# Reading mutations in a minibinder against a bacterial rhodanese domain

The target is a bacterial rhodanese domain-containing protein, or possibly one domain of it: MPSPQDYAGDVTPQDAYAAVRDDPHALLVDVRTAAEWSYVGTPDLSDAGKRAVLVEWQRYPSGEVNERFVEDLRSAADVGEGTPLYFLCRSGVRSKAAAAAVTAAGLGPAYNILEGFEGPHDDEGHRTVAGWKVAGLPWRQG

The starting design is a 63-residue minibinder: QMPFEELLFYLYYRQGEEEALRFLREHAGTEEAALALVREYNKDDDYVHPMPSEADVERFFAQ

A model of the two together, with the target as the first chain:
Amino acid sequence: MPSPQDYAGDVTPQDAYAAVRDDPHALLVDVRTAAEWSYVGTPDLSDAGKRAVLVEWQRYPSGEVNERFVEDLRSAADVGEGTPLYFLCRSGVRSKAAAAAVTAAGLGPAYNILEGFEGPHDDEGHRTVAGWKVAGLPWRQG
Amino acid sequence: QMPFEELLFYLYYRQGEEEALRFLREHAGTEEAALALVREYNKDDDYVHPMPSEADVERFFAQ
């Protein structure tokens, strides 16, 4: 028997945006907290005629993993078998875990968006290096 | 009441870094206390409620 795979693969923010834009069935899933969606901003997929699916991977303020994550995802969006799913968090850690959980549940293909929405810190502790925002992809605050 | 961490996070992204640093200084009182807070809040780099960096705190208190 083949070994279970963690998830389908890593993609850049640019490749994730293109995939979601070009495949009418593909979904972007933002797994950050509601505070992050509200205060930091969210991807703007309106040019693709879509909205990001918003489902927290970790609960605020406890930090505990959302044990209903897969159920919540299926409630928030029309996720059929074979629906391509692109997972986004702040810097690529929560979204990797979310992609793996979705894959284990038999959904996907599931992809992790490298560097997330804001990416890693630079040498001065600012997030100026990589990610959805730094790549110049559409987003809104508010 | 909004917890201190969440208010700092809100200020950082919606009011600007300087407002967040002023608020942090008012709460913490000293650079040492402010650094201790931001170190604690920035432990999980992905799930952190973003705070000013240690470098920003040091720069702000040096003024």

The target site includes a helical patch at Tyr39 and Val40, a loop around Tyr60, a basic stretch from Arg90 to Arg94, and a polar loop from Glu118 to Arg127. The binder's first helix lies against the helical patch, its loop from Asp45 onward runs past the target's Arg90 and Tyr60, and its fourth helix meets the polar loop.

All structures and outcomes here are computed predictions, and none has been measured. Each step mutates the working design, the highest-ranked sequence so far, and is compared with it. Mutations always refer to the binder.

## Step 1: Glu6Asp/Arg14Lys/Asp46Thr/Arg59Phe

What follows from replacing these four charged residues?

Result: Predicted binding is greatly reduced, and the starting design stays. The variant cannot be placed reliably on the target. The original residues contact the target's Tyr39 patch, Ser91 to Arg94 segment and Glu124, so the loss could arise in several places.

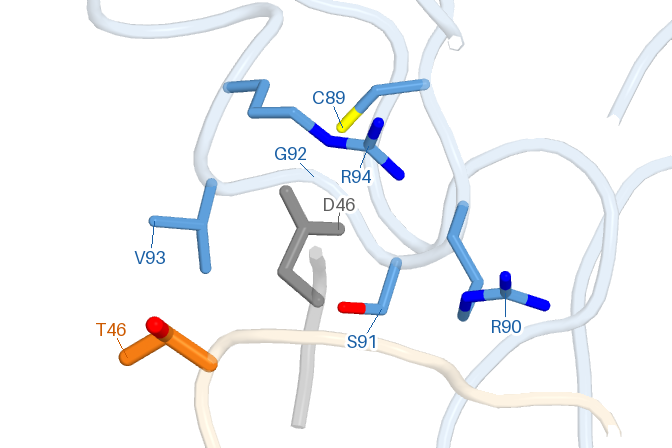
Asp46Thr, overlaid on the earlier pose, with the old side chain gray, the new one orange and target residues Cys89 to Arg94 blue. Only one of the repeated predictions is pictured each time, with dashes for its possible hydrogen bonds; the text follows the consensus of the predictions, so the two can differ.

## Step 2: Glu6Ile

How does a branched hydrocarbon compare with glutamate in the first helix?

Result: Predicted binding is essentially unchanged, and Glu6 is retained. Glutamate rests against target Tyr39 and hydrogen-bonds to it. Isoleucine instead leans on target Tyr60, which also gains a hydrogen bond from binder Glu5. The new contacts may roughly offset the old.

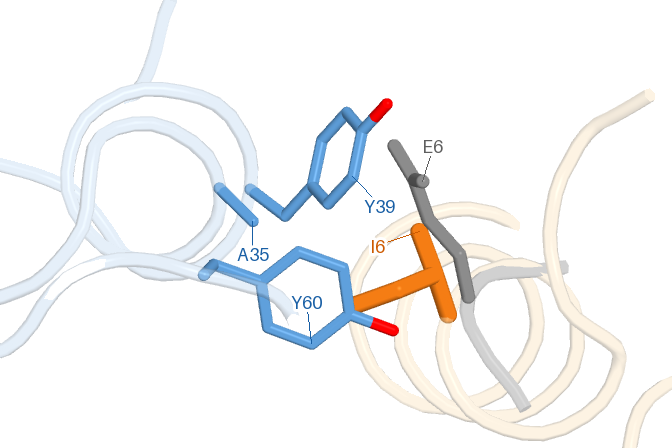
Glu6Ile with target Ala35, Tyr39 and Tyr60.

## Step 3: Glu6Tyr/Tyr13Phe/Asp46Asn/Asp56Leu

What happens when three acids become neutral and a tyrosine becomes phenylalanine?

Result: The variant ranks far lower and is discarded. No dependable binding arrangement emerges. Phenylalanine lacks the hydroxyl that lets Tyr13 bond to target Glu118, and asparagine lacks the charge that pairs Asp46 with target Arg94. Either could matter, as could the other two mutations.

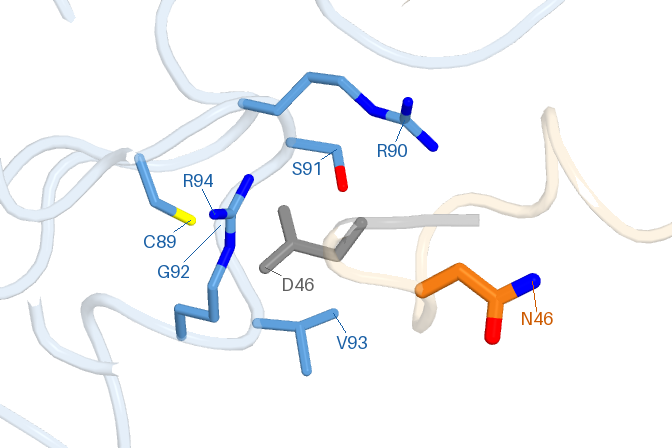
Asp46Asn with target residues Cys89 to Arg94.

## Step 4: Val48Ser

How does a small polar residue fare at this loop position?

Result: Predicted binding is improved, and Ser48 enters the working design. Both valine and serine hydrogen-bond to target Arg90 through the binder backbone, so the contacts do not explain the gain. Serine may simply suit these polar surroundings better.

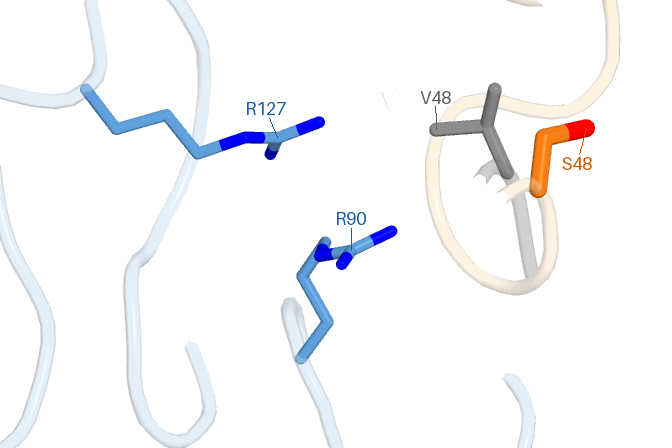
Val48Ser with target Arg90 and Arg127.

## Step 5: His49Leu

What does leucine do in place of the neighboring histidine?

Result: It comes out behind in the prediction, so His49 stays. Leucine keeps the contact with target Tyr60 but cannot make the hydrogen bond that histidine forms with target Thr33. That loss plausibly outweighs a new bond from binder Asp46 to the backbone of target Arg90.

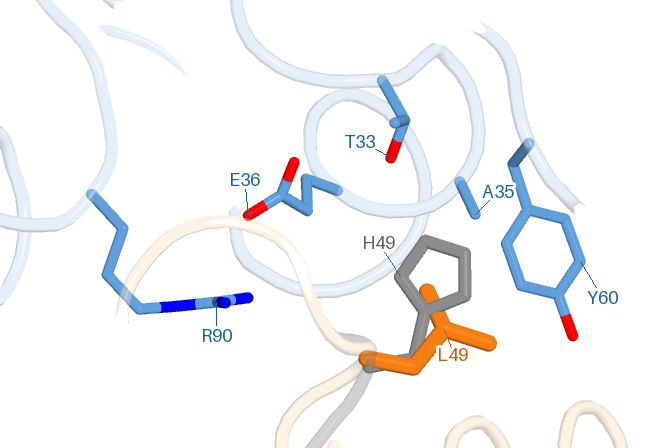
His49Leu with target Thr33, Ala35, Glu36, Tyr60 and Arg90.

## Step 6: Glu17Leu/Asp45His/Asp46Tyr/Asp56Ala

How does the design respond to exchanging four acidic side chains?

Result: Predicted binding drops sharply, and the set is rejected. The model finds no trustworthy fit. In the working design, Asp45 and Asp46 form salt bridges with target Arg127 and Arg94, respectively. Removing acids opposite these arginines is a likely cause, though no mutation is isolated.

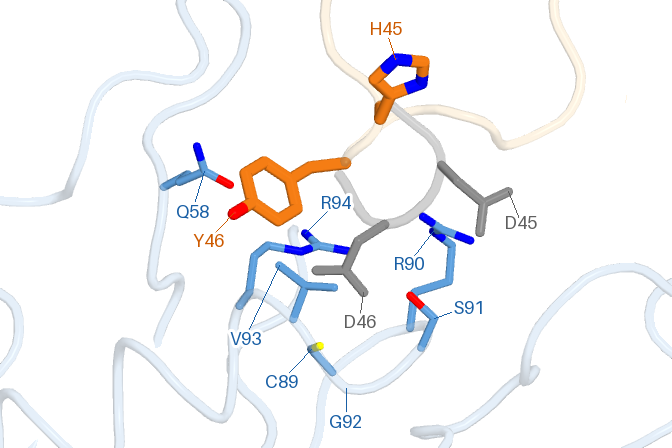
Asp46Tyr and Asp45His with target Gln58 and Cys89 to Arg94.

## Step 7: Tyr47Leu

What is the effect of an aliphatic side chain at this aromatic loop position?

Result: The variant ranks lower, and Tyr47 is kept. Tyrosine nestles among target Thr33, Gln58, Arg59, Tyr60, Gly63 and Arg94, hydrogen-bonding to the backbone of target Arg59 and Gly63. Leucine touches only target Gln58, Tyr60 and Arg94, suggesting that this pocket rewards the ring's reach and its hydroxyl.

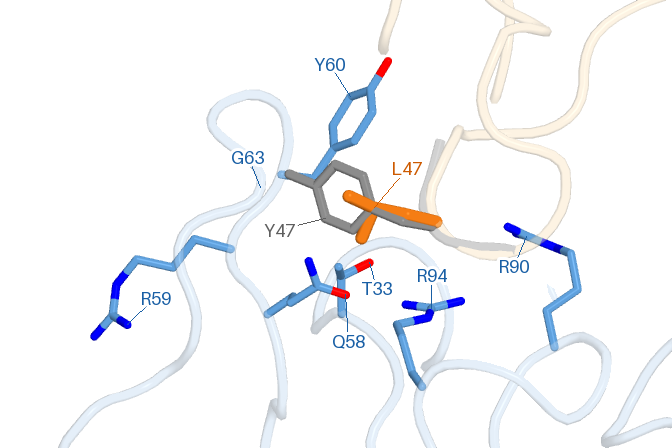
Tyr47Leu with target Thr33, Gln58 to Tyr60, Gly63 and Arg94.

## Step 8: Tyr13Ile/Arg14Ala/Asp46Ala/Ser48Met

What if four interface positions become nonpolar together?

Result: The variant falls far behind in the prediction and is dropped. Its position on the target is uncertain. The new side chains cannot reproduce the hydrogen bonds to target Glu118, Ser38 and Ser91 or the salt bridge to target Arg94, but their separate effects are unknown.

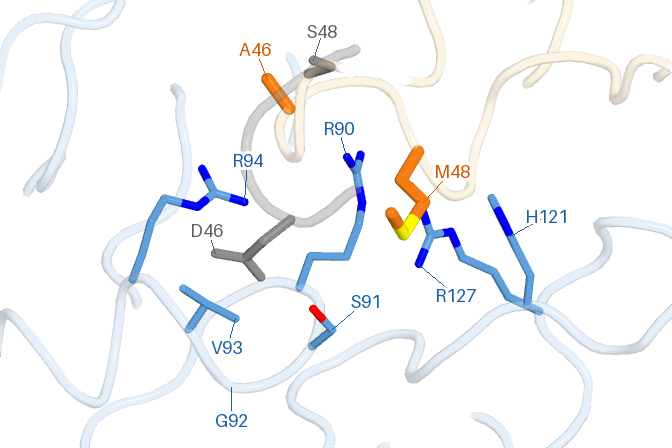
Asp46Ala and Ser48Met, overlaid on the earlier pose, with target Arg90 to Arg94, His121 and Arg127.

## Step 9: His49Leu/Met51Glu/Ala55Lys/Phe61Trp

How does Leu49 fare alongside a new loop acid and two changes in the fourth helix?

Result: This combination ranks higher, and all four mutations join the working design. Met51 has no lasting target contact, whereas Glu51 forms salt bridges with target Arg90 and Arg127 and a hydrogen bond with target His121. Lys55 lies along target Glu124 and Gly125, extending alanine's marginal contact. Leu49 meets target Tyr60, and position 61 still has no consistent partner.

An acid between two arginines is an appealing explanation, but Glu51 is not tested alone. Since His49Leu by itself reduces predicted binding, it may be a passenger here or behave differently beside new neighbors.

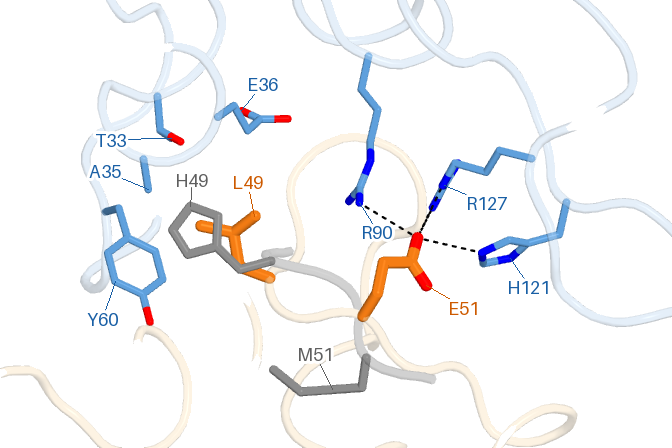
His49Leu and Met51Glu with target Thr33, Tyr60, Arg90, His121 and Arg127.

## Step 10: Tyr13Leu

How does leucine compare with tyrosine in the first helix?

Result: Predicted binding is much reduced, so Tyr13 remains. Tyrosine sits against target Tyr39, Val40 and Glu118, bonding to target Glu118 through its side chain and target Gln141 through its backbone. The variant has no reliable placement, which suggests that hydrophobic character alone is insufficient here.

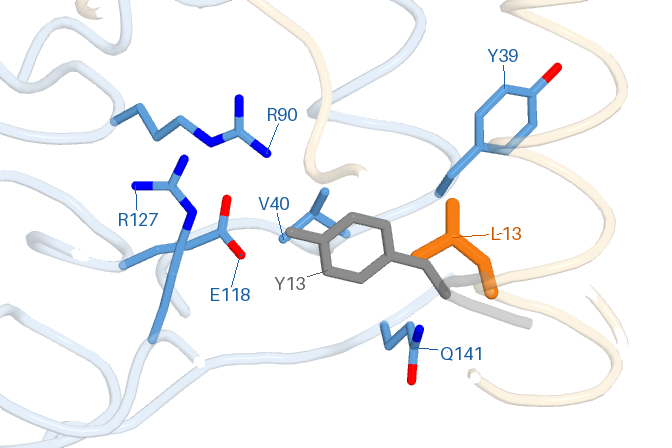
Tyr13Leu, overlaid on the earlier pose, with target Tyr39, Val40, Glu118 and Gln141.

## Step 11: Glu5Gln/Glu6Gln/Asp45Tyr/Asp56Leu

What happens when four acids are neutralized while Asp46 stays in place?

Result: The variant ranks far lower and is set aside. Gln5 still only grazes target Tyr60, and Gln6 keeps the hydrogen bond to target Tyr39. Tyr45, however, loses the salt bridge to target Arg127, and Leu56 touches target His126 without the former hydrogen bond. The binder shifts, and Asp46 loses some bonds to target Ser91 and Arg94. Reduced charge complementarity may contribute.

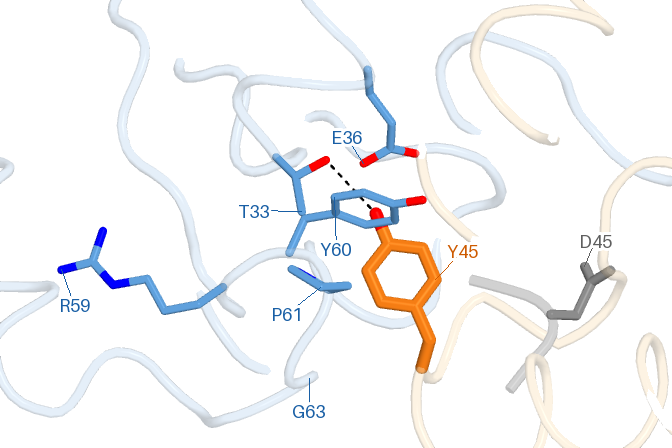
Asp45Tyr, with the earlier binder overlaid on the new pose, and target Thr33, Glu36, Arg59 to Pro61 and Gly63.

## Step 12: Tyr13Asp

What does a short acid do at position 13?

Result: It comes out far behind in the prediction and is not adopted. The complex cannot be modelled with confidence. Aspartate might repel target Glu118, but neutral leucine also ranks far lower, so losing tyrosine's ring and hydroxyl is the simpler shared explanation.

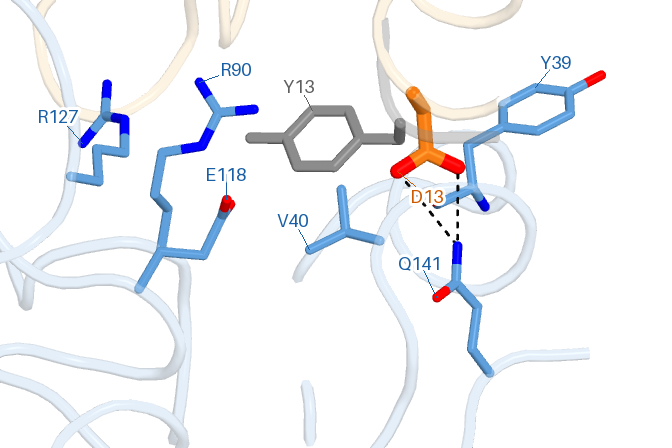
Tyr13Asp with target Tyr39, Val40, Glu118 and Gln141.

## Step 13: Arg14Glu

What follows from reversing the charge at the next helix position?

Result: Predicted binding is reduced, and Arg14 stays. Arginine stretches along target Tyr39 and Gln141 and donates a hydrogen bond to the backbone of target Ser38. Glutamate offers only a bond to target Gln141, which apparently does not compensate, even with a new contact between binder Leu49 and target Ala35.

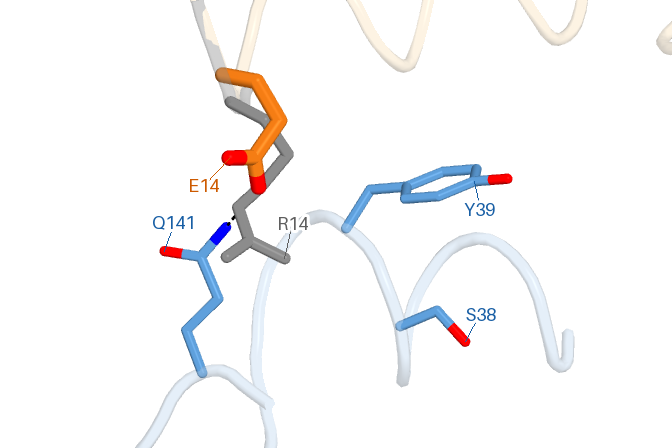
Arg14Glu with target Ser38, Tyr39 and Gln141.

## Step 14: Asp46Glu/Glu51Leu/Ser53Gly/Lys55Ala

How does a longer acid at position 46 fare with three substitutions further along the chain?

Result: The variant ranks much lower, leaving the working design as it is. No credible docked arrangement is found. Glu46 keeps the charge but may be too long for aspartate's hydrogen-bond geometry. Leu51 also cannot form salt bridges with target Arg90 and Arg127, so the cause remains unresolved.

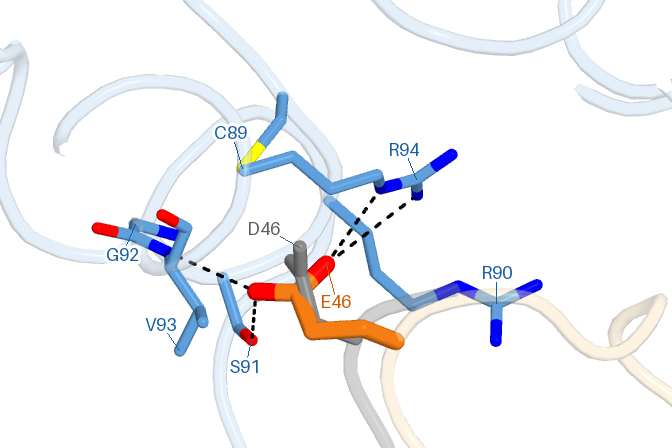
Asp46Glu with target residues Cys89 to Arg94.

## Step 15: Pro50Ser

What happens when this loop proline becomes serine?

Result: Predicted binding is greatly improved, and Ser50 is carried forward. Proline has no persistent target contact at this stage, whereas serine hydrogen-bonds to target Arg90. Binder Glu5 and Leu49 also settle against target Tyr60 and Ala35, respectively, while Ser53 and Asp56 lose bonds to target Gly125 and His126. The gain may reflect both the new bond and a loop freed from proline's backbone restriction.

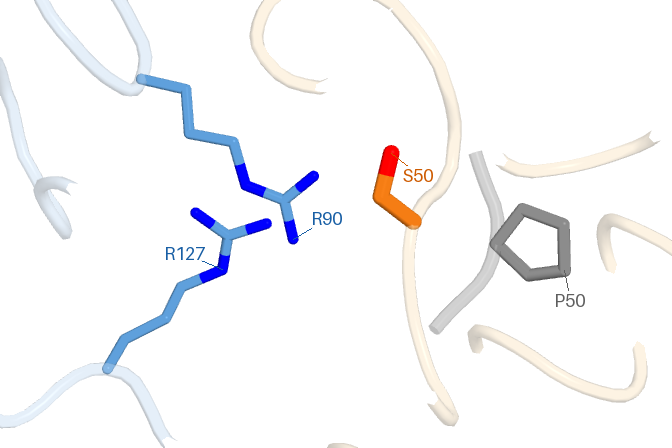
Pro50Ser with target Arg90 and Arg127.

## Step 16: Asp46Tyr

What does an aromatic residue at position 46 do as the only change?

Result: The variant ranks far lower, and Asp46 is retained. Aspartate bonds to the side chain of target Ser91 and the backbone of target Ser91 and Arg94, touches target Val93, and pairs with the charge of target Arg94. Tyrosine merely brushes the surface, probably because it is too bulky and uncharged for this niche. Neighboring binder Tyr47 loses contacts too.

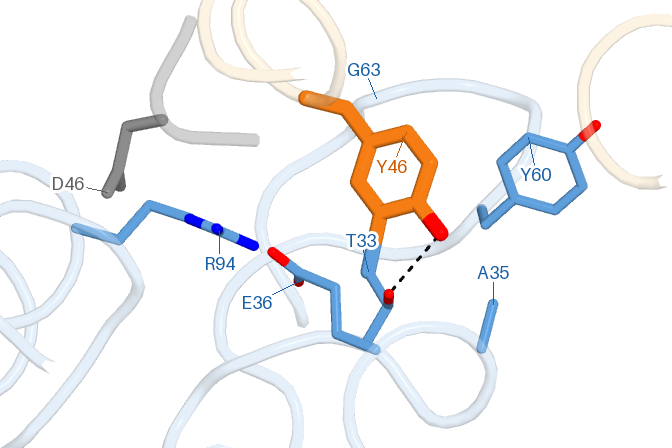
Asp46Tyr, with the earlier binder overlaid on the new pose, and target Thr33, Ala35, Glu36, Tyr60, Gly63 and Arg94.

## Step 17: Glu17Pro/Glu51Tyr/Pro52Ile/Lys55Ala

How do these changes across the second helix, loop and fourth helix add up?

Result: Predicted binding falls steeply, and none is kept. Tyr51 touches target Val40 and hydrogen-bonds to target Arg90 and Glu118, but glutamate's salt bridges disappear. Pro17 loses the bond to target His126 and may strain its helix, Ala55 scarcely reaches target Glu124, and position 52 remains without a stable partner. Binder Glu6 and Tyr13 also lose contacts, so several losses may outweigh what Tyr51 adds.

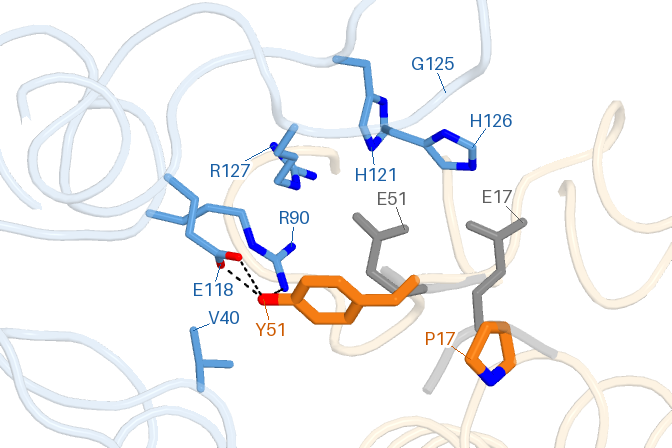
Glu51Tyr and Glu17Pro with target Val40, Arg90, Glu118, His121, His126 and Arg127.

## Step 18: Asp46Ser

How does a small hydroxyl side chain compare with aspartate?

Result: Serine comes out far behind in the prediction, and Asp46 stays. It preserves the contact with target Val93 and the bond from its own backbone to target Arg94, but loses the carboxylate's hydrogen bonds and salt bridge. With both small and large replacements ranking far lower, the missing carboxylate is a likelier explanation than crowding alone.

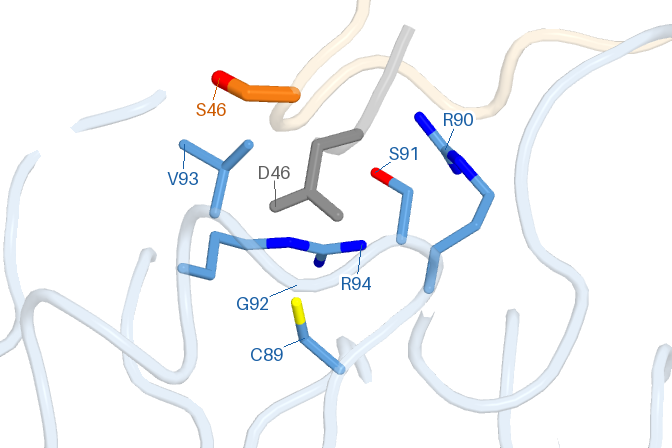
Asp46Ser with target residues Cys89 to Arg94.

## The final design and what this target wants

The best design overall carries Val48Ser/His49Leu/Pro50Ser/Met51Glu/Ala55Lys/Phe61Trp. It ranks far higher than the start, and its interface is predicted with confidence.

Its sequence is: QMPFEELLFYLYYRQGEEEALRFLREHAGTEEAALALVREYNKDDDYSLSEPSEKDVERFWAQ

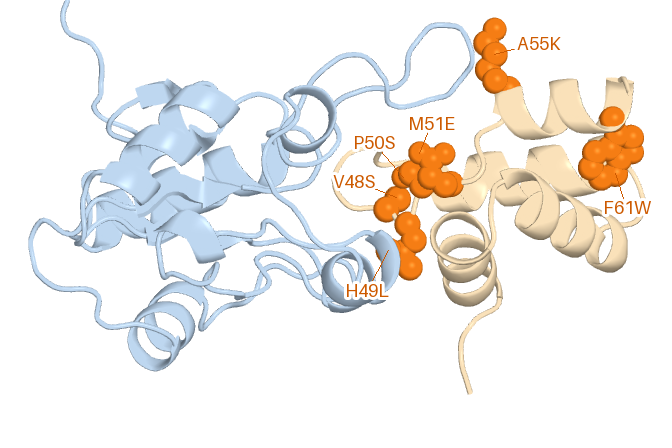
The final complex, with the target pale blue, the binder pale orange and side chains that differ from the start shown as orange spheres.

The predictions favor a binder anchored by Asp46 and Tyr13. Position 46 appears to need a short acid that fits the target's Ser91 to Arg94 segment. Position 13 suits a ring against target Tyr39 and Val40, with a hydroxyl reaching target Glu118 and Arg90. Single mutations also support Tyr47 in the pocket beside target Tyr60 and the long, basic Arg14 beside target Ser38.

Near target Arg90, the predictions favor small polar residues, with serine helping separately at binder positions 48 and 50. Acids at 45 and 51 complement the target's arginines, although their evidence comes only from combined mutations. Leu49, Lys55 and Trp61 have no demonstrated individual benefit, and position 6 tolerates isoleucine.

The predictions argue against replacing Asp46, trading Tyr13 or Tyr47 for leucine, placing an acid at 13 or 14, or stripping several acids from the interface at once.